# Substitutions in an antibody Fv against a bacterial ABM domain-containing protein

The site on this bacterial ABM domain-containing protein posed a mixed chemical problem. Nonpolar side chains from its helices, strands and loops lay among acidic residues, lysines and exposed backbone groups, so a binder had to cover oily surface without depriving polar groups of water or a partner. Every structure and binding effect described here was predicted by computation, not measured.

Target sequence: MILRGTTADFRGVELAFFRLKNDVSEAQLLAFSERVDNMFLANQEGLLARFLLRGNAGHYADVTFATTQTRAEEICQLWLSHVAAKAYLTLLDECSVDMSFWTRIG

Starting Fv: VH: QVQLVQSGAEVKKPGSSVKVSCKASGYTFIHHIISWVRQAPGQGLEWIGGINMDSGETNYNAKFQGRVTITVDKSTTTAYMELSSLRSEDTAVYFCARAVFLPAGYIIGVWGQGTTVTVSS VL: DIQMTQSPSSLSASVGDRVTITCKASQSVDELLAWYQQKPGKAPKFLIYAADILASGVPDRFSGSGSGTDFTLTISSLQPEDFATYFCQQYGSYPYTFGQGTKLEIK

Predicted structure:
Amino acid sequence: MILRGTTADFRGVELAFFRLKNDVSEAQLLAFSERVDNMFLANQEGLLARFLLRGNAGHYADVTFATTQTRAEEICQLWLSHVAAKAYLTLLDECSVDMSFWTRIG
Amino acid sequence: QVQLVQSGAEVKKPGSSVKVSCKASGYTFIHHIISWVRQAPGQGLEWIGGINMDSGETNYNAKFQGRVTITVDKSTTTAYMELSSLRSEDTAVYFCARAVFLPAGYIIGVWGQGTTVTVSS
Amino acid sequence: DIQMTQSPSSLSASVGDRVTITCKASQSVDELLAWYQQKPGKAPKFLIYAADILASGVPDRFSGSGSGTDFTLTISSLQPEDFATYFCQQYGSYPYTFGQGTKLEIK
């Protein structure tokens, strides 16, 4: 989990909804997510907070708060450049993924 | 799970138009792109274009721009691809497919069953 | 447009063989390459994205590698159900383009 003191200043959000591949456990998701936090996302300027959420019926959400929507989009583009971030993607049912980017207005 | 169901086979005369439908069912996504790809008999795959099912924004392969129109009916979650001024070389199987946004781009993950369009006099 | 060239255009192999199919882009697409399997009369089946990430349900005998302009699909031990046509596709820039296909036939 990433949580910076300036999180209240966020103006950009990434929402990513997904399911896991059949043989992937939530414990695996959490372990790989922690590596992504520590090895990739912690180094990303302008990433203010990240939360991994459990929903109903095997759905999950990965929610990030960034300084701007553009910065959230840039960070997303860098995921393939880091081995820990690529490894996290292997856990996801890729055809279930629903990603979107938002700008804060309130 | 997402399923894409396309309209049935079409036989058309040169110079006419064809409109193929692609209904998405199963799972409702907040943001979701439908791409269109065709395959002429014995040939490879050719990307035609795509549409954001929510916003209606389109992106076309320049090869088809001016002859193709991709639209969406949000109330039925159905995409349409209309190709005009048909020629015999437009004879192909036309696929719709859901493009999934993942880091660094859109991949084409879930495919419809295909719609055979035959253009002959 | 980025041209995608596959080699070979066709290949004969036996069950149990190791098979390698290559795909070359006319300019760099970074890792933004996908592979598809297609059997006659069927829609393509998604196999690999980001050059090396397997899609859900794809057996471990399939693997991908490469970056930039040169990419490889490998099947480590062919099974009867693997005889099909394989396509690469770049998704690094519009228009998305496909390789011409590699037909893998039983020997």

HC and LC denote the binder's heavy and light chains, each numbered sequentially. In the starting model, CDR-H3 covered a nonpolar patch that included target Cys76, Trp79, Val97 and Met99. CDR-H1 met target Asp98, and CDR-L2 engaged target Lys21, Lys86 and Glu94. Each candidate was made from, and compared with, the baseline, meaning the best design so far.

## 1. HC H31I and LC A55R

In this model, HC H31I with LC A55R appeared to leave the Fv far worse at binding, and both were discarded. HC His31 in CDR-H1 had made a backbone hydrogen bond to target Asp98 and rested against Ser100, while LC Ala55 in CDR-L2 had grazed target Lys21 and Glu94. The candidate could not be placed reliably on the target, so contacts could not explain the loss.

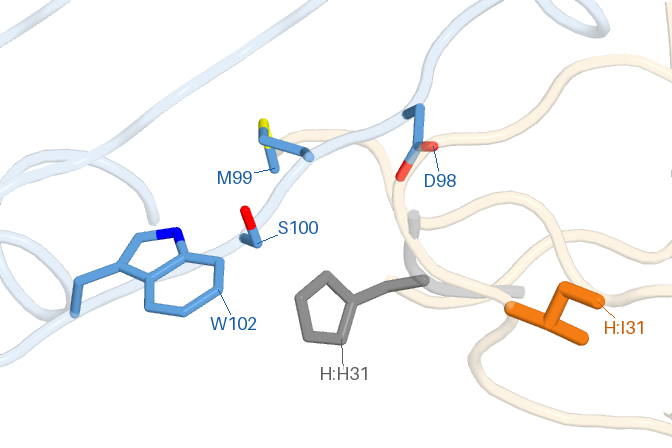
HC H31I is shown with target Asp98, Met99, Ser100 and Trp102, with the old side chain gray, the new one orange and target residues blue. These views use one predicted model apiece and draw its polar contacts as dashes; some don't hold up in repeat predictions, and the text doesn't count them.

## 2. LC E31D

Put simply, LC E31D was predicted to leave the Fv sticking about as before, and the baseline stood. In CDR-L1, Glu31 had only brushed target Leu80, whereas the shorter aspartate formed a salt bridge with target Lys86. HC Ala104 shifted from target Leu80 to Gln77, and HC Leu102 reached target Glu94. The cost of stripping water from the paired charges may have offset their attraction.

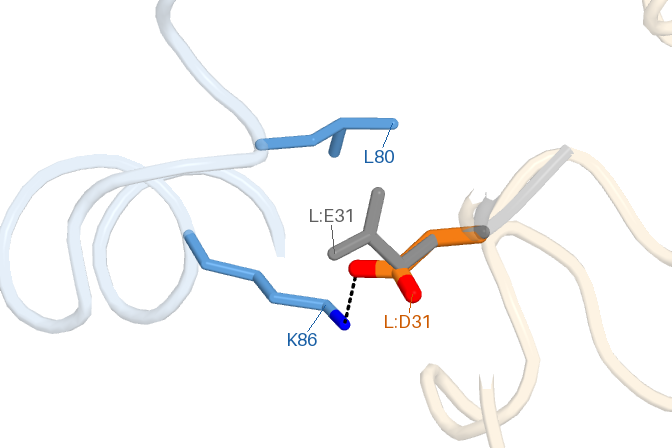
LC E31D is shown with target Leu80 and Lys86.

## 3. HC F29R and HC I107Y

With HC F29R and I107Y in place, predicted binding fell, and neither was kept. In CDR-H1, Arg29 lay against target Asp98 as phenylalanine had, adding a salt bridge. In CDR-H3, Tyr107 preserved isoleucine's contact with target Glu94 and hydrogen-bonded to its backbone. HC Ala104, however, lost target Leu80. The added polar contacts evidently did not repay the pair's cost, which could not be assigned to either substitution.

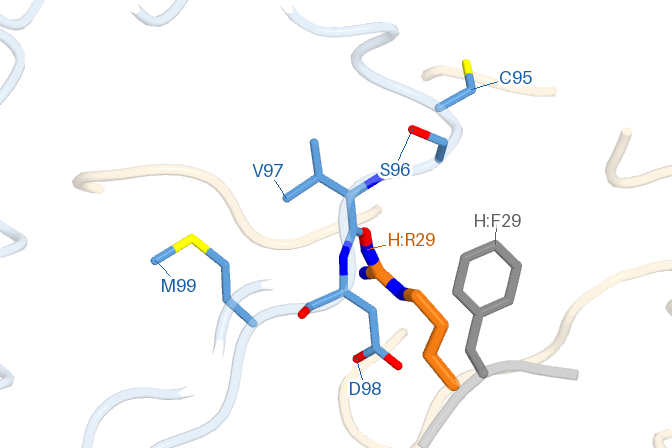
HC F29R is shown with target Cys95 through Met99.

## 4. LC A55K

LC A55K alone appeared to make the modelled Fv a far poorer binder and was rejected. Alanine had made only marginal contact with target Lys21 and Glu94, and the lysine variant had no dependable bound structure. Together with candidate 1, this suggested that the position could not accommodate a long, positive side chain, perhaps through crowding or repulsion from target Lys21.

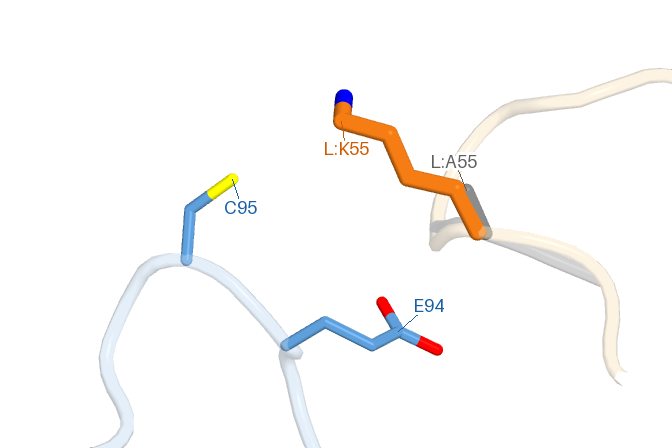
LC A55K is shown with target Glu94 and Cys95.

## 5. HC I30T

HC I30T left the Fv holding the target about as tightly in the prediction, and it was not adopted. Ile30 in CDR-H1 had packed against target Phe17 and made a backbone hydrogen bond to Asp98. The smaller, more polar threonine merely skimmed Asp98, implying that those contacts had contributed little net benefit.

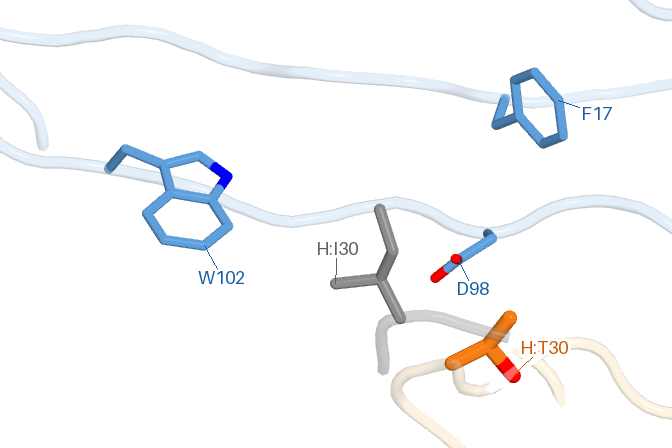
HC I30T is shown with target Phe17, Asp98 and Trp102.

## 6. HC I107L

With HC I107L in place, computed binding fell, so isoleucine stayed. Ile107 had rested on target Glu94, but leucine found no consistent target contact. LC Ser56 also lost its hydrogen bond to target Asp93, although LC Leu32 gained target Leu80. Because isoleucine and leucine are isomers, shape probably mattered here, with branching near the backbone giving the better fit.

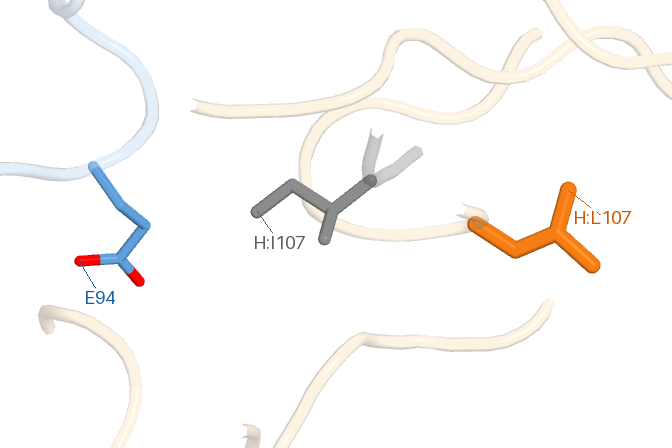
HC I107L is shown with target Glu94.

## 7. HC F101L and HC L102M

In this model, HC F101L with L102M appeared to leave the Fv better at binding, and this CDR-H3 pair entered the baseline. HC Phe101 had touched target Cys76, Met99 and Phe101, whereas leucine retained only Met99. HC Met102 covered target Val97 as leucine had. LC Ser56 lost hydrogen bonds to target Asp93 and Glu94. The contacts did not explain the gain, although a smaller or more flexible nonpolar side chain might have eased the fit. Neither substitution was tested alone.

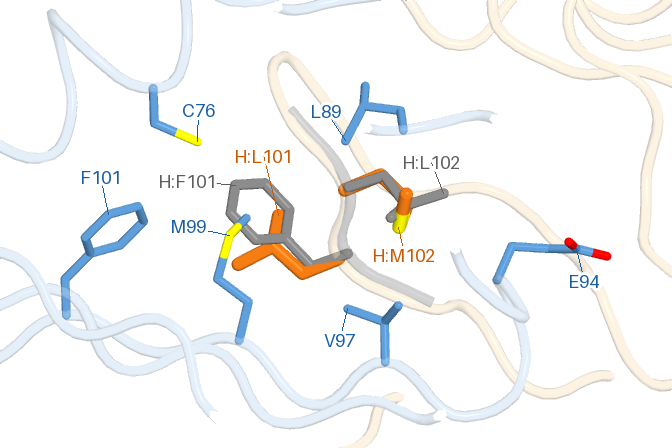
HC F101L and L102M are shown with target Cys76, Leu89, Glu94, Val97, Met99 and Phe101.

## 8. HC H31K and LC A50Q

Together, HC H31K and LC A50Q were predicted to make the Fv stick far less tightly, and both were dropped. HC Lys31 gave up histidine's backbone hydrogen bond to target Asp98 and its packing against Ser100. In CDR-L2, Gln50 kept alanine's contact with target Leu80 and backbone hydrogen bond to Lys86, and also leaned on that lysine. A loosened CDR-H1, crowding at LC position 50, or both could have been responsible.

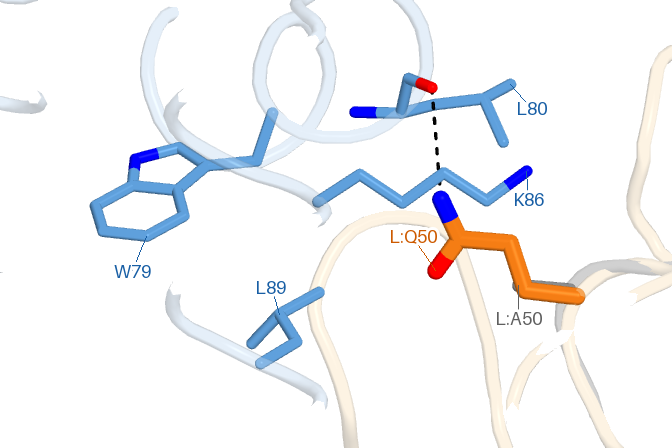
LC A50Q is shown with target Trp79, Leu80, Lys86 and Leu89.

## 9. LC L32D

With LC L32D in place, predicted binding declined, leaving the baseline unchanged. Both residues at this CDR-L1 position only grazed target Leu80. Elsewhere, HC Val100 lost target Val97, while HC Pro103 gained target Met99 and LC Ser56 regained its bond to target Asp93. A carboxylate beside a nonpolar patch may have been poorly solvated.

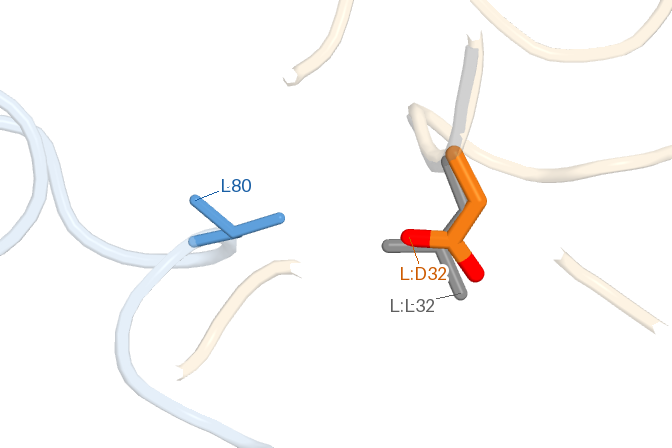
LC L32D is shown with target Leu80.

## 10. HC V100I

In this model, HC V100I appeared to leave the Fv no better or worse at binding, and valine was retained. Val100 in CDR-H3 had contacted target Val97. Isoleucine reached target Cys95 as well, and HC Leu101 picked up target Phe101. The extra methyl group thus seemed to fit without conferring an advantage.

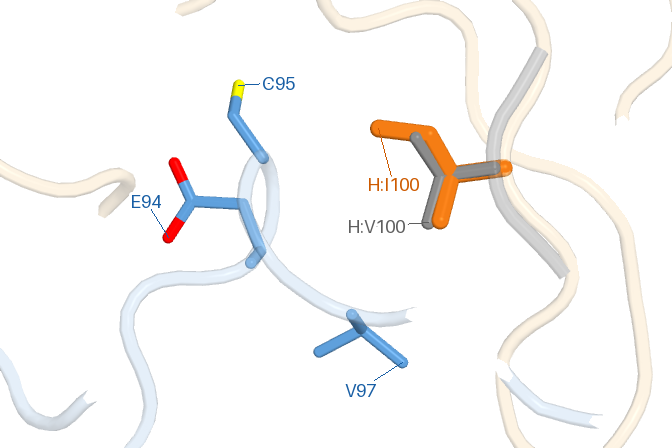
HC V100I is shown with target Glu94, Cys95 and Val97.

## 11. HC A104G

Put simply, HC A104G made the Fv stick more tightly in the prediction, and it was carried forward. Ala104 in CDR-H3 had packed against target Leu80, which glycine scarcely reached. HC Val100 lost target Val97, but LC Ser56 recovered hydrogen bonds to target Asp93 and Glu94. Glycine permits backbone angles that are costly for alanine, so a more relaxed loop may have let the Fv seat better.

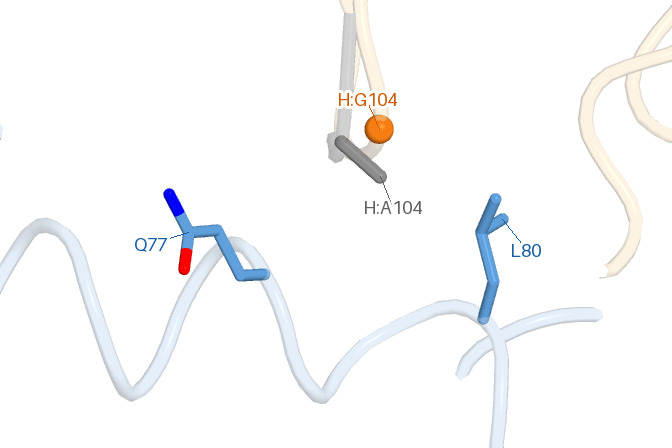
HC A104G is shown with target Gln77 and Leu80.

## 12. LC A50F

With LC A50F in place, modelled binding fell, and alanine was kept. The ring contacted target Lys86 in addition to Leu80, but the backbone hydrogen bond to Lys86 disappeared, and LC Ile53 lost target Leu89. Its bulk probably held CDR-L2 away from the helical surface, a reading compatible with the glutamine in candidate 8.

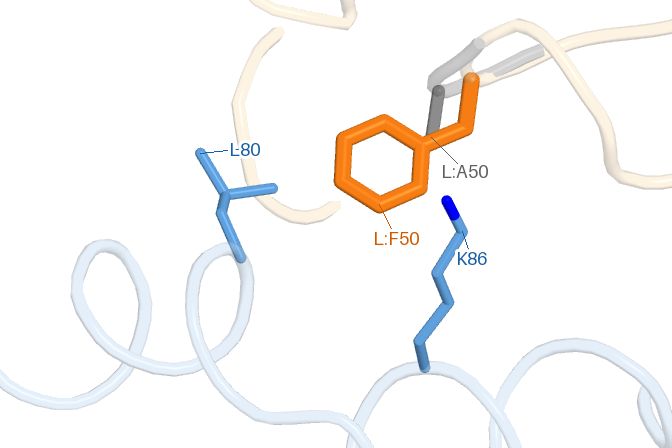
LC A50F is shown with target Leu80 and Lys86.

## 13. HC R98Y

HC R98Y appeared to make the modelled Fv neither a better nor a worse binder, and it was set aside. Arg98 in CDR-H3 had hydrogen-bonded to the backbone of target Cys95, a residue that tyrosine only brushed. HC Val100 regained target Val97, which may have compensated.

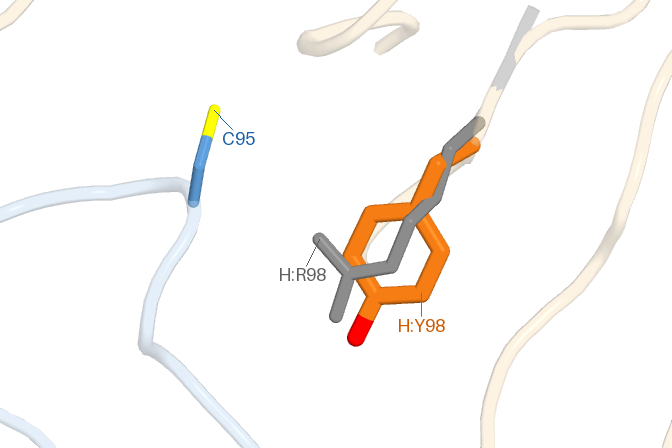
HC R98Y is shown with target Cys95.

## 14. HC G109P

Put simply, HC G109P was predicted to tighten the Fv's hold, and it joined the baseline. Gly109 in CDR-H3 had hardly met target Cys95, whereas proline packed against both Glu94 and Cys95. HC Ile30 gained target Phe17 and Trp102, and HC Arg98 bonded to the backbone of target Val97, although HC His31 lost a hydrogen bond to target Asp98. The ring plausibly filled space while stiffening the loop in a suitable shape.

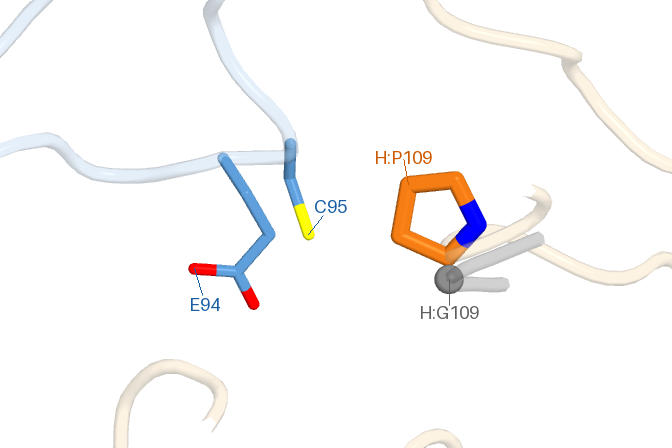
HC G109P is shown with target Glu94 and Cys95.

## 15. HC V110K

With HC V110K in place, computed binding stayed level, and the baseline stood. Val110 at the end of CDR-H3 had rested against target Cys95, while lysine made only glancing contact. That packing was probably peripheral, and the charge may have remained in water.

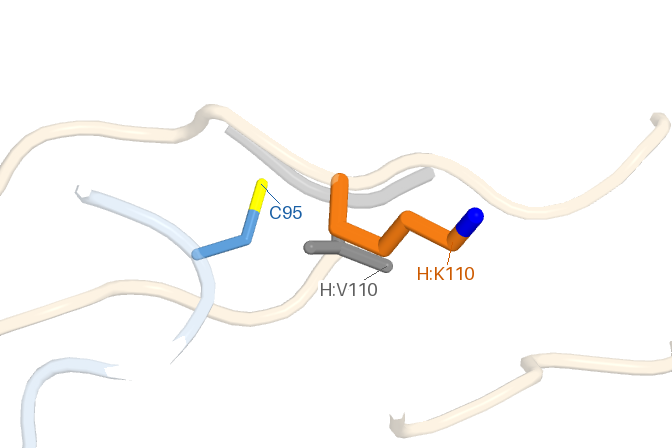
HC V110K is shown with target Cys95.

## 16. HC V100Y and HC I107L

In this model, HC V100Y with I107L appeared to leave the Fv far worse at binding, and both were rejected. HC Tyr100 exchanged valine's contact with target Val97 for packing against Cys95 and a hydrogen bond to its backbone, while HC Arg98 lost its own bond there. HC Leu107 scarcely reached target Glu94, HC Ile30 lost target Phe17, and HC His31 lost its backbone bond to target Asp98. I107L had been unfavorable alone on an earlier baseline, so tyrosine's share of the loss was uncertain.

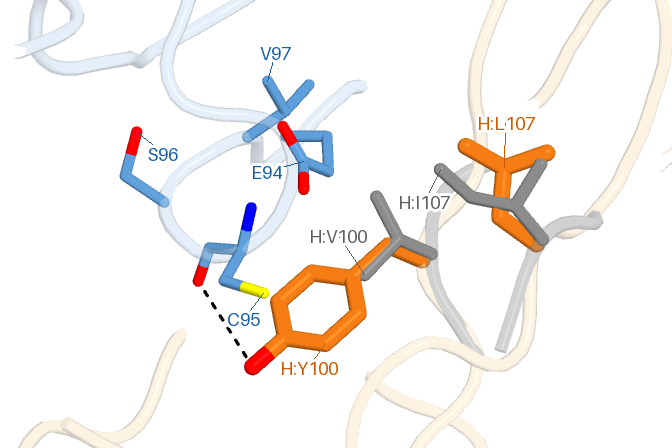
HC V100Y and I107L are shown with target Glu94 through Val97.

## The resulting design and the target's preferences

The best design was candidate 14, which carried HC F101L, L102M, A104G and G109P, all in CDR-H3. It was predicted to bind far better than the starting Fv, and its interface was modelled with confidence.

Final Fv: VH: QVQLVQSGAEVKKPGSSVKVSCKASGYTFIHHIISWVRQAPGQGLEWIGGINMDSGETNYNAKFQGRVTITVDKSTTTAYMELSSLRSEDTAVYFCARAVLMPGGYIIPVWGQGTTVTVSS VL: DIQMTQSPSSLSASVGDRVTITCKASQSVDELLAWYQQKPGKAPKFLIYAADILASGVPDRFSGSGSGTDFTLTISSLQPEDFATYFCQQYGSYPYTFGQGTKLEIK

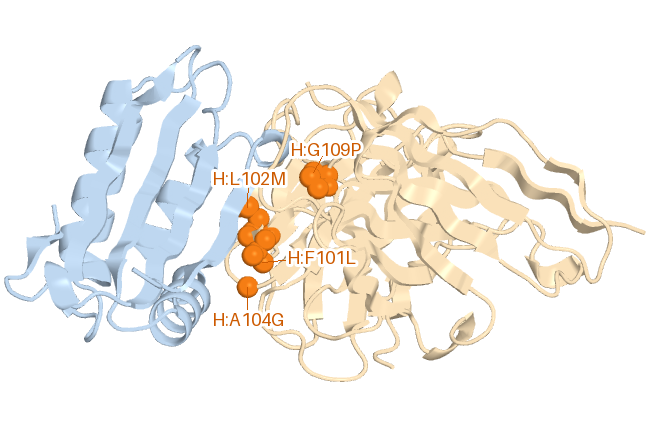
The whole final complex is shown with the target pale blue, the binder pale orange and the side chains that differ from the start as orange spheres.

The predictions favored a largely nonpolar, well-shaped CDR-H3. HC Val100 and Met102 covered target Val97, HC Leu101 met target Met99 and Phe101, and HC Pro103 lay against target Cys76, Trp79 and Leu89. Glycine was preferred at HC position 104, and isoleucine at 107 and proline at 109 suited the surface around target Glu94.

Polar contacts framed this core. HC Ile30 and His31 made backbone hydrogen bonds to target Asp98, LC Glu31 and Asp52 formed salt bridges with target Lys86, and LC Ser56 bonded to target Asp93 and Glu94. HC positions 30, 98 and 110 each tolerated a change of chemistry.

The predictions favored keeping small residues at LC positions 50 and 55, and avoiding aspartate at LC 32 and leucine at HC 107. Replacing HC His31 or placing tyrosine at HC 100 was suspect, though tested only in pairs. Overall, predicted binding seemed to depend more on fit and loop shape than on added salt bridges or hydrogen bonds.